Interviewer: The target is a DUF317 domain-containing protein from Streptomyces.

Target sequence: MPSLDLPTTATAAEIITAALAERDITAEFMDEPLIGAGTNTWLDISSDQTATDVDYSRPYVSLYVYTEQTDDASVDRPIESRFDSWRVVVGDGTGRERLAFTAPAPEVDPVVEYIANWLTAPQN

Starting minibinder sequence: MDIALARVLKQIREAGESSPDVLGEILKILEFQKRSIREEEDEVIERAREYLSEEELEKVREVFEQ

Here is the predicted structure of the unmutated complex.
């Protein structure tokens, strides 16, 4: 029936990747297991949207849902709690990162708007 | 939470599996990301040990001393 909507079991990555793609923004899915924390998952967005891979020596965004109760960063699961938050981390390409924006996890549109504006703003 | 660490560990694994100059690639990775993972030296060394000799690991340790 609702072929234009993602299923209710969609992961955070699927939801926000679709929303970003409507703005012609490409995000790359990343995963890496860590000892004691299972597998962390996140999305990387390059300031150079024509690149095939994110180049961390140039400005980038790393994006994930933070679950405070478990101290987890993930995008490979559905958003299940209003206490979870999107975290938008911006790296400037010199090894400095900052937590640039957060929003409650159900609020996908503000995150997409932040990233779209970040891509059109002057970069250092 | 250590997304910065996960990012670095992933890059080291990829360099170790495909690069003809693994040490050079690891040093380049760390040049740009060390500040984000400064307190994670032990984890970085253990991942790099899979691909580097002990002599080469000393070069990696030196990055964290700066």
């Amino acid at each position: 029936m609702p072929s234009l909507d993602l299923p209710t079991t969609a992961t955070a990555a699927e939801i926000i990747t679709a929303a970003l793609a409507e703005r012609d923004i490409t995000a790359e899915f990343m995963d890496e297991p860590l000892i004691g924390a299972g597998t962390n998952t996140w999305l990387d967005i390059s300031s150079d949207q024509t690149a095939t891979d994110v180049d961390y020596s140039r400005p980038y965004v790393s994006l994930y849902v933070y679950t405070e109760q478990t101290d987890d960063a993930s995008v490979d699961r559905p958003i299940e709690s209003r206490f979870d938050s999107w975290r938008v981390v911006v790296g400037d390409g010199t090894g400095r990162e900052r937590l640039a924006f957060t929003a409650p996890a159900p609020e996908v549109d503000p995150v997409v708007e932040y990233i779209a504006n970040w891509l059109t703003a002057p970069q250092n | 939470m250590d997304i910065a660490l996960a990012r670095v560990l992933k890059q080291i694994r990829e360099a170790g599996e495909s690069s003809p100059d693994v040490l050079g690639e690891i040093l380049k990775i760390l040049e740009f990301q060390k500040r984000s993972i400064r307190e994670e030296e032990d984890e970085v060394i253990e991942r790099a040990r899979e691909y580097l000799s002990e002599e080469e690991l000393e070069k990696v340790r030196e990055v964290f001393e700066q």

Designer: Every structure and binding change here is a computational prediction, not an experimental observation.

Interviewer: What does A4F/R13Y do to the binder?

Designer: It gives a predicted loss, so the starting sequence remains the parent. Both positions lie in helix 1, where A4 only grazes the target's E97 and R13 forms a salt bridge with the target's E32. Tyrosine cannot supply that positive charge, and phenylalanine adds considerable bulk. The mutant has no reliable placement on the target, and either mutation could be responsible.

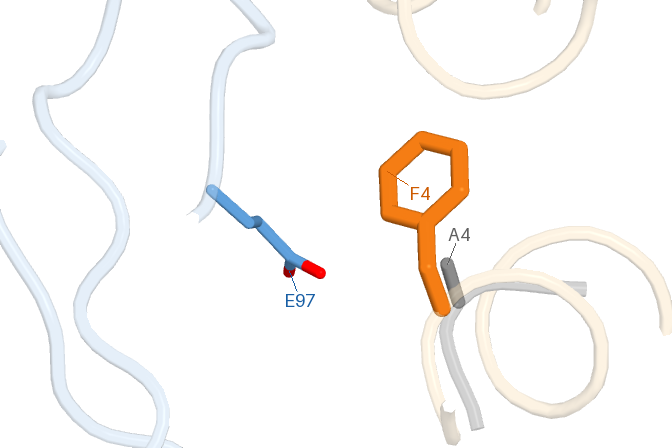
A4F is shown near the target's E97, with the old side chain gray, the new one orange and target residues blue. Throughout, dashed lines are the polar contacts of just the one model drawn; only those that persist from model to model count as bonds in the text.

Interviewer: How about L5R/A6E, in the same helix?

Designer: The predicted loss is large, and both are dropped. L5 has no consistent contact, but A6 rests against the target's N40 and W42. Glutamate would put a longer, charged group where a methyl fits, near the target's acidic E32. That is a plausible cause, though the binding mode becomes uncertain and L5R may contribute.

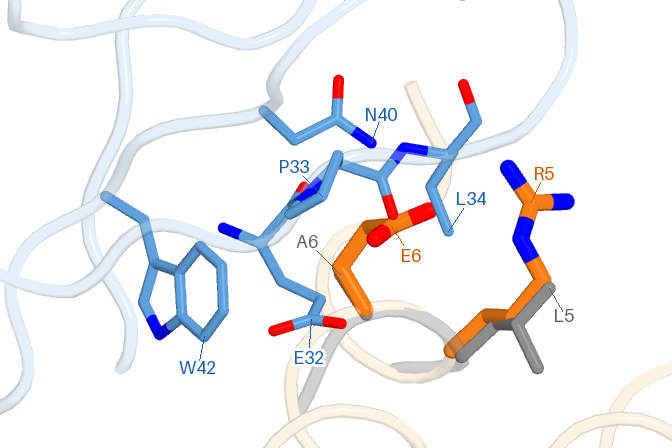
L5R/A6E is overlaid on the parent's pose, with the target's E32, P33, L34, N40 and W42.

Interviewer: What happens with R47W in helix 3?

Designer: Predicted binding is essentially unchanged, so R47 stays. The arginine's salt bridge to the target's E32 gives way to tryptophan packing on the target's I35. Elsewhere, the binder's R7 adds a hydrogen bond to the target's S62, and the binder's F32 settles against the target's T94 and G95. These contacts may offset the missing charge pair.

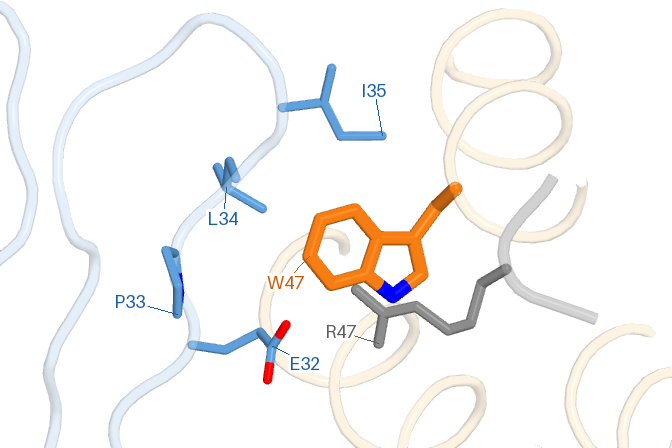
R47W is shown with the target's E32, P33, L34 and I35.

Interviewer: And K10A/Q11G/F32K?

Designer: That brings a predicted loss, and the parent sequence stands. K10 normally lies on the target's M30 and E32, with a salt bridge and a backbone hydrogen bond to D31. The binder's Q11 packs against the target's Y56, while its F32 meets the target's S57 and G95. The mutations shorten two contacting side chains and replace a ring with a charge. No dependable pose emerges, and I cannot separate their effects.

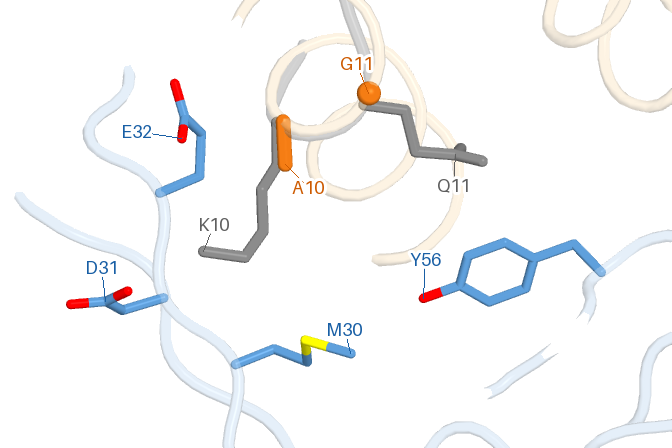
K10A and Q11G are overlaid on the parent's pose beside the target's M30, D31, E32 and Y56.

Interviewer: What comes of R7Y/Q11H?

Designer: A large predicted loss, so neither is kept. R7, in helix 1, lies against the target's W42, Y56 and Y60, hydrogen-bonds to Y60 and forms a salt bridge with E97. Arginine suits aromatic rings bordered by an acid, whereas tyrosine lacks its charge and flexibility. Histidine also alters the side chain facing the target's Y56. With the mutant's placement unresolved, the share of each is unclear.

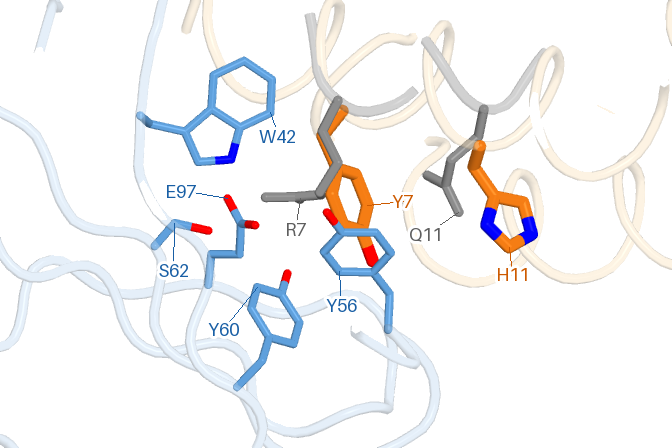
R7Y/Q11H is shown with the target's W42, Y56, Y60, S62 and E97.

Interviewer: How does E43D/A48V fare?

Designer: It yields a predicted gain and becomes the parent sequence. Neither helix 3 position holds a steady target contact, before or after. Elsewhere, the binder's R7 gains a hydrogen bond to the target's S62 and its K10 packs on W42, although its D2 comes near the like-charged E97. A subtle shift in the helices is possible, but the contacts do not directly explain the result.

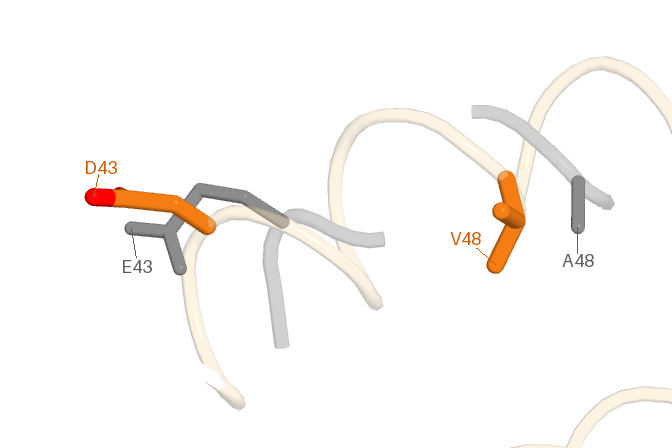
E43D/A48V is shown, with no target residue near enough to draw.

Interviewer: What about R35H in helix 2?

Designer: Here the model shows a predicted gain, and H35 joins the parent sequence. R35 sits against R96 in a target loop, putting positive charges close together. Histidine keeps the packing and adds a hydrogen bond to R96. Being mostly neutral, it probably relieves the repulsion while offering the arginine an acceptor.

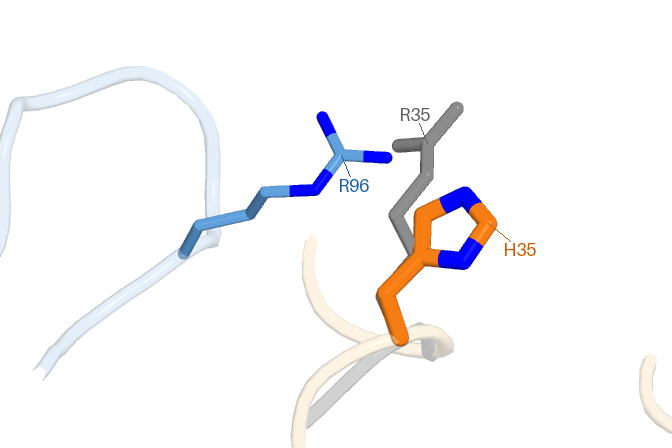
R35H is shown beside the target's R96.

Interviewer: And its neighbor, with S36Y?

Designer: The result is a predicted loss, so serine stays. S36 hydrogen-bonds to the backbone of the target's G95. Tyrosine instead bonds to the backbone of E97 and packs on R96 and E97, while the binder's F32 loses contact with the target's S57. The ring may displace helix 2 from the loop, at a cost its new contacts do not repay.

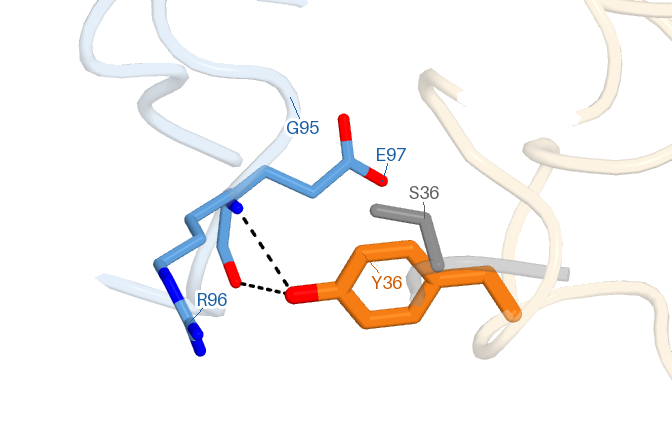
S36Y is shown with the target's G95, R96 and E97.

Interviewer: What does R7F do alone?

Designer: It causes a large predicted loss and is discarded. In this parent sequence, R7 packs on the target's Y56 and Y60, hydrogen-bonds to Y60 and S62, and pairs with E97. Phenylalanine can offer packing but no side-chain hydrogen bond or salt bridge, and the model cannot settle on a pose. I infer that an aromatic ring cannot replace arginine's charge and polar reach here.

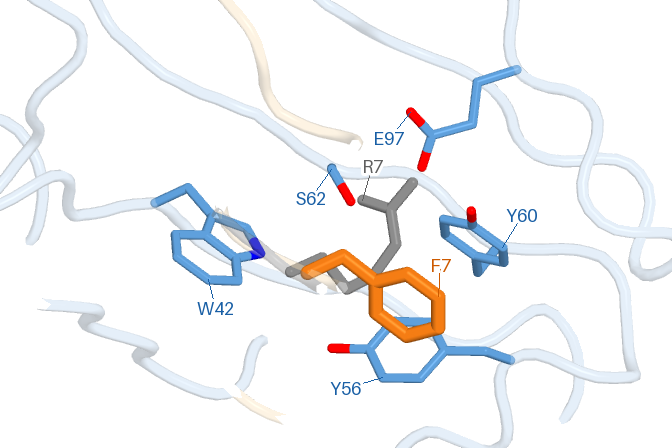
R7F is shown among the target's W42, Y56, Y60, S62 and E97.

Interviewer: How does K10R/G16A/S36N turn out?

Designer: There is a predicted gain, and all three are carried forward. R10 keeps the lysine's contacts with the target's M30, D31, E32 and W42. N36 retains the hydrogen bond to the target's G95 backbone and adds packing on E97. Position 16 stays off the interface, though alanine may steady helix 1. The binder's M1 also picks up the target's D71 and R87, and its A6 picks up E32, while its R7 loses the hydrogen bond to Y60. This design alone cannot assign the credit.

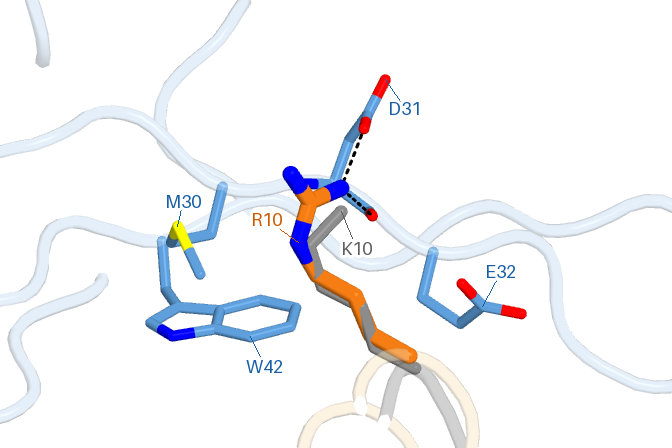
K10R is shown with the target's M30, D31, E32 and W42.

Interviewer: What if R10K restores the lysine?

Designer: Predicted binding holds about level, and the parent sequence keeps R10. Lysine makes the same contacts, including the salt bridge to the target's D31, although the binder's I3 slips off the target's N40 and its A6 off E32. Either long, positive side chain seems to serve, so the previous predicted gain probably owes more to G16A, S36N or both.

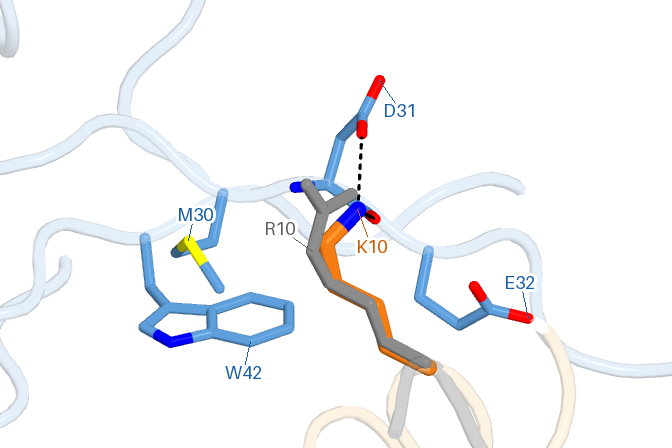
R10K is shown with the target's M30, D31, E32 and W42.

Interviewer: What is the effect of Q33E in helix 2?

Designer: A predicted gain, which makes this the parent sequence. Q33 just brushes the target's G95, and E33 just brushes Y56. The binder's R7 switches its hydrogen bond from the target's S62 to Y60, and its M1 adds packing on Y66. The glutamate may help position nearby binder side chains, but its own marginal contact explains little.

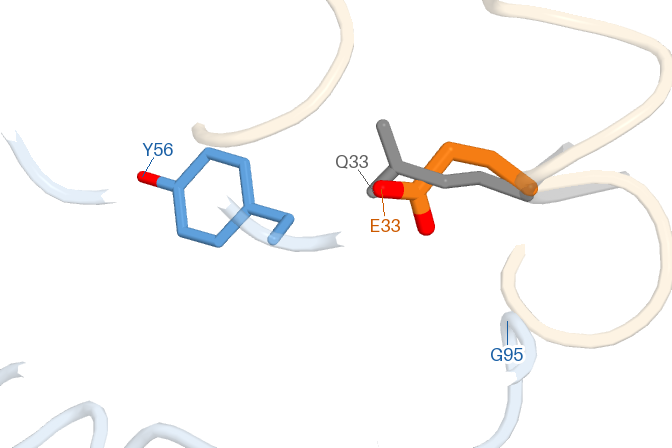
Q33E is shown near the target's Y56 and G95.

Interviewer: And Q11I?

Designer: No appreciable change is predicted, so Q11 remains. Isoleucine packs against the target's Y56 just as glutamine does. That suggests the position supplies surface for the tyrosine ring and has no particular need for the amide.

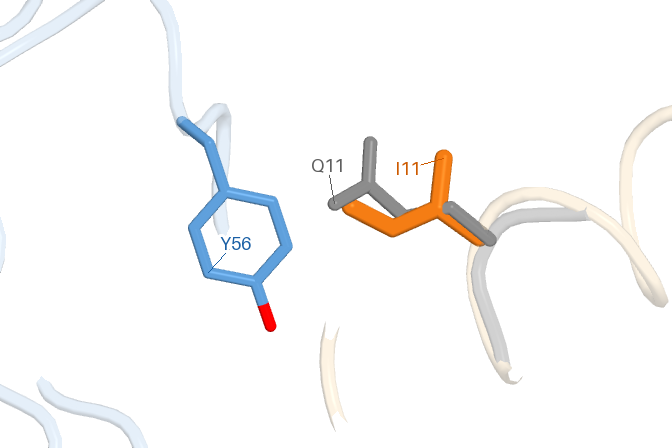
Q11I is shown against the target's Y56.

Interviewer: What about A6M/R10I/Q11N?

Designer: This design suffers a large predicted loss and is set aside. Methionine must fit where A6 meets the target's E32, N40 and W42. Isoleucine cannot make R10's salt bridge or hydrogen bond to the target's D31, and asparagine has less reach toward Y56. Any of these could matter, and there is no trustworthy pose to distinguish them.

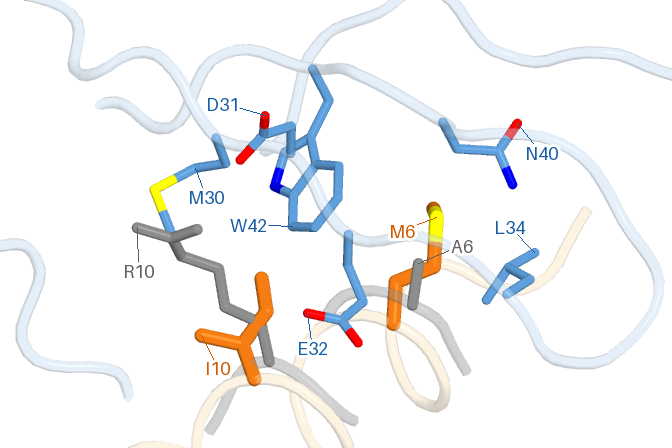
A6M and R10I are shown with the target's M30, D31, E32, L34, N40 and W42.

Interviewer: What happens with E33D?

Designer: It produces a predicted loss, leaving E33 in place. Aspartate only skims the target's G95, where glutamate skims Y56, and the binder's R7 stops packing on the target's Y60. Since both glutamine and aspartate fall short of glutamate, charge and length may both count, probably indirectly.

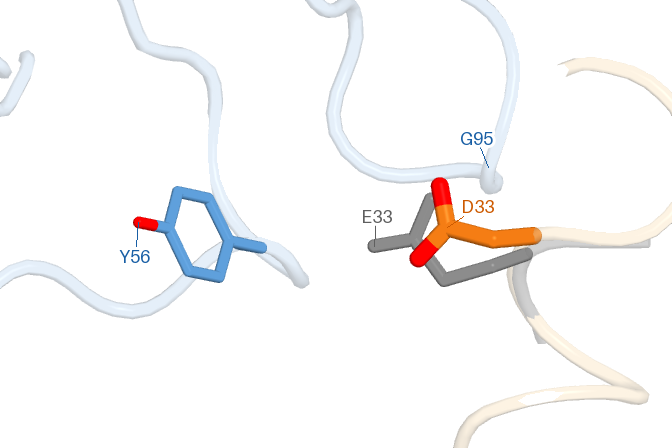
E33D is shown near the target's Y56 and G95.

Interviewer: How does A6T/R7A do?

Designer: The model returns a large predicted loss, and the parent sequence is retained. Threonine puts a branched side chain against the target's E32, N40 and W42. Alanine removes the group with which R7 reaches the target's aromatic rings and E97. The pose becomes uncertain. Losing arginine could be enough, judging from R7F, so this says little about threonine itself.

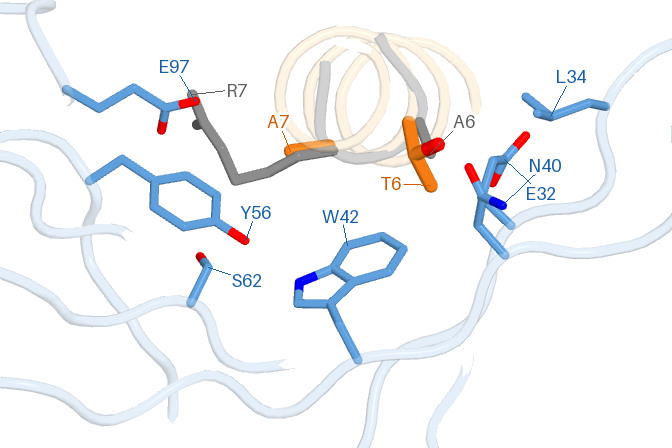
A6T/R7A is overlaid on the parent's pose with the target's E32, L34, N40, W42, Y56, S62 and E97.

Interviewer: What does M1F do at the binder's N-terminus?

Designer: It leads to a large predicted loss, so methionine stays. M1 packs on the target's Y66 and D71, and its backbone hydrogen-bonds to Y64, D71 and R87. Phenylalanine packs on N40, Y64, D71 and A73, keeping only the hydrogen bond to D71. The binder's I3 and R13 find new contacts, but its A6 leaves the target's E32 and N40, and its R7 leaves W42. The rigid ring seems to reseat the terminus and disturb helix 1.

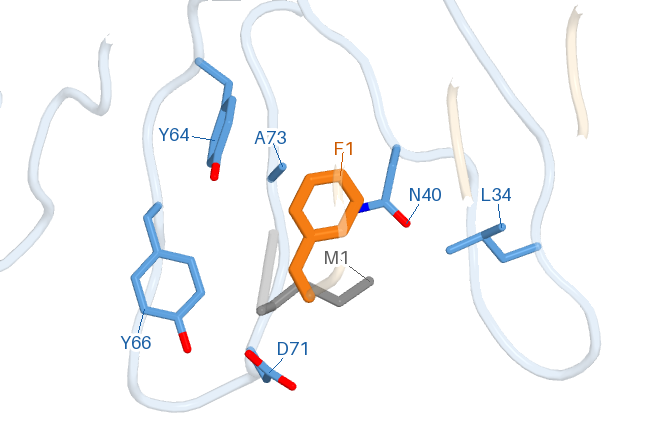
M1F is shown with the target's L34, N40, Y64, Y66, D71 and A73.

Interviewer: And Q11G by itself?

Designer: The predicted loss is large, and Q11 is kept. Glycine gives up the packing on the target's Y56. The binder's A6 also loses the target's E32, and its R7 loses both the W42 contact and the hydrogen bond to Y60. Since isoleucine is tolerated, the likely problem is the missing side chain, perhaps compounded by glycine loosening the helix.

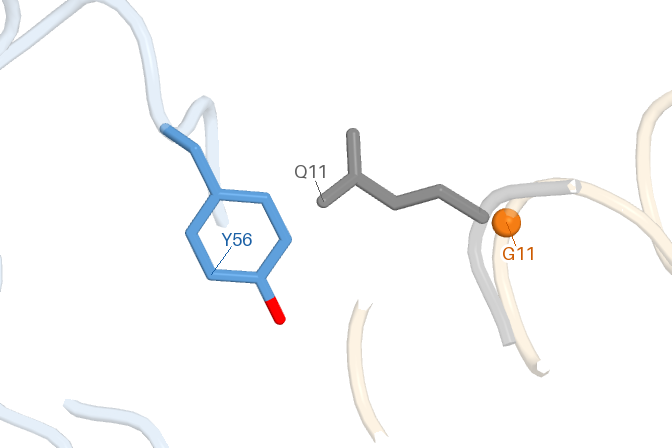
Q11G is shown beside the target's Y56.

Interviewer: Which design comes out best overall?

Designer: The one carrying K10R/G16A/Q33E/R35H/S36N/E43D/A48V. It shows a large predicted gain over the start, and its interface is modelled with confidence.

Final sequence: MDIALARVLRQIREAAESSPDVLGEILKILEFEKHNIREEEDDVIERVREYLSEEELEKVREVFEQ

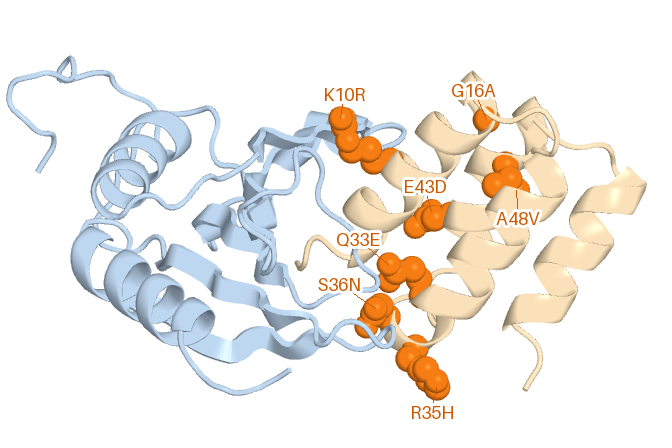
The final complex is shown with the target pale blue, the binder pale orange and side chains that differ from the start as orange spheres.

Interviewer: So what does this target want from a binder?

Designer: The predictions favor a binder whose N-terminus and first helix lie across the target's strands. Flexible M1 sits by the target's Y66 and D71, and hydrophobic I3 by W42 and Y64. R7 joins the target's aromatic patch to E97. Position 10 takes arginine or lysine for the target's D31, and position 11 needs a side chain, such as glutamine or isoleucine, against Y56. Small A6 looks well suited, although it is never changed alone. The binder's R13 and R47 pair with the target's E32, though tryptophan does about as well at 47.

In helix 2, the predictions favor keeping F32 against the target's loops at Y56–S57 and G93–G95, with glutamate at 33. Histidine at 35 suits the target's R96, and a compact polar residue at 36 bonds to the G95 backbone. They argue against a positive charge facing R96, glycine at 11, losing arginine at 7, and aromatic rings at 1 or 36, even where a ring makes new contacts.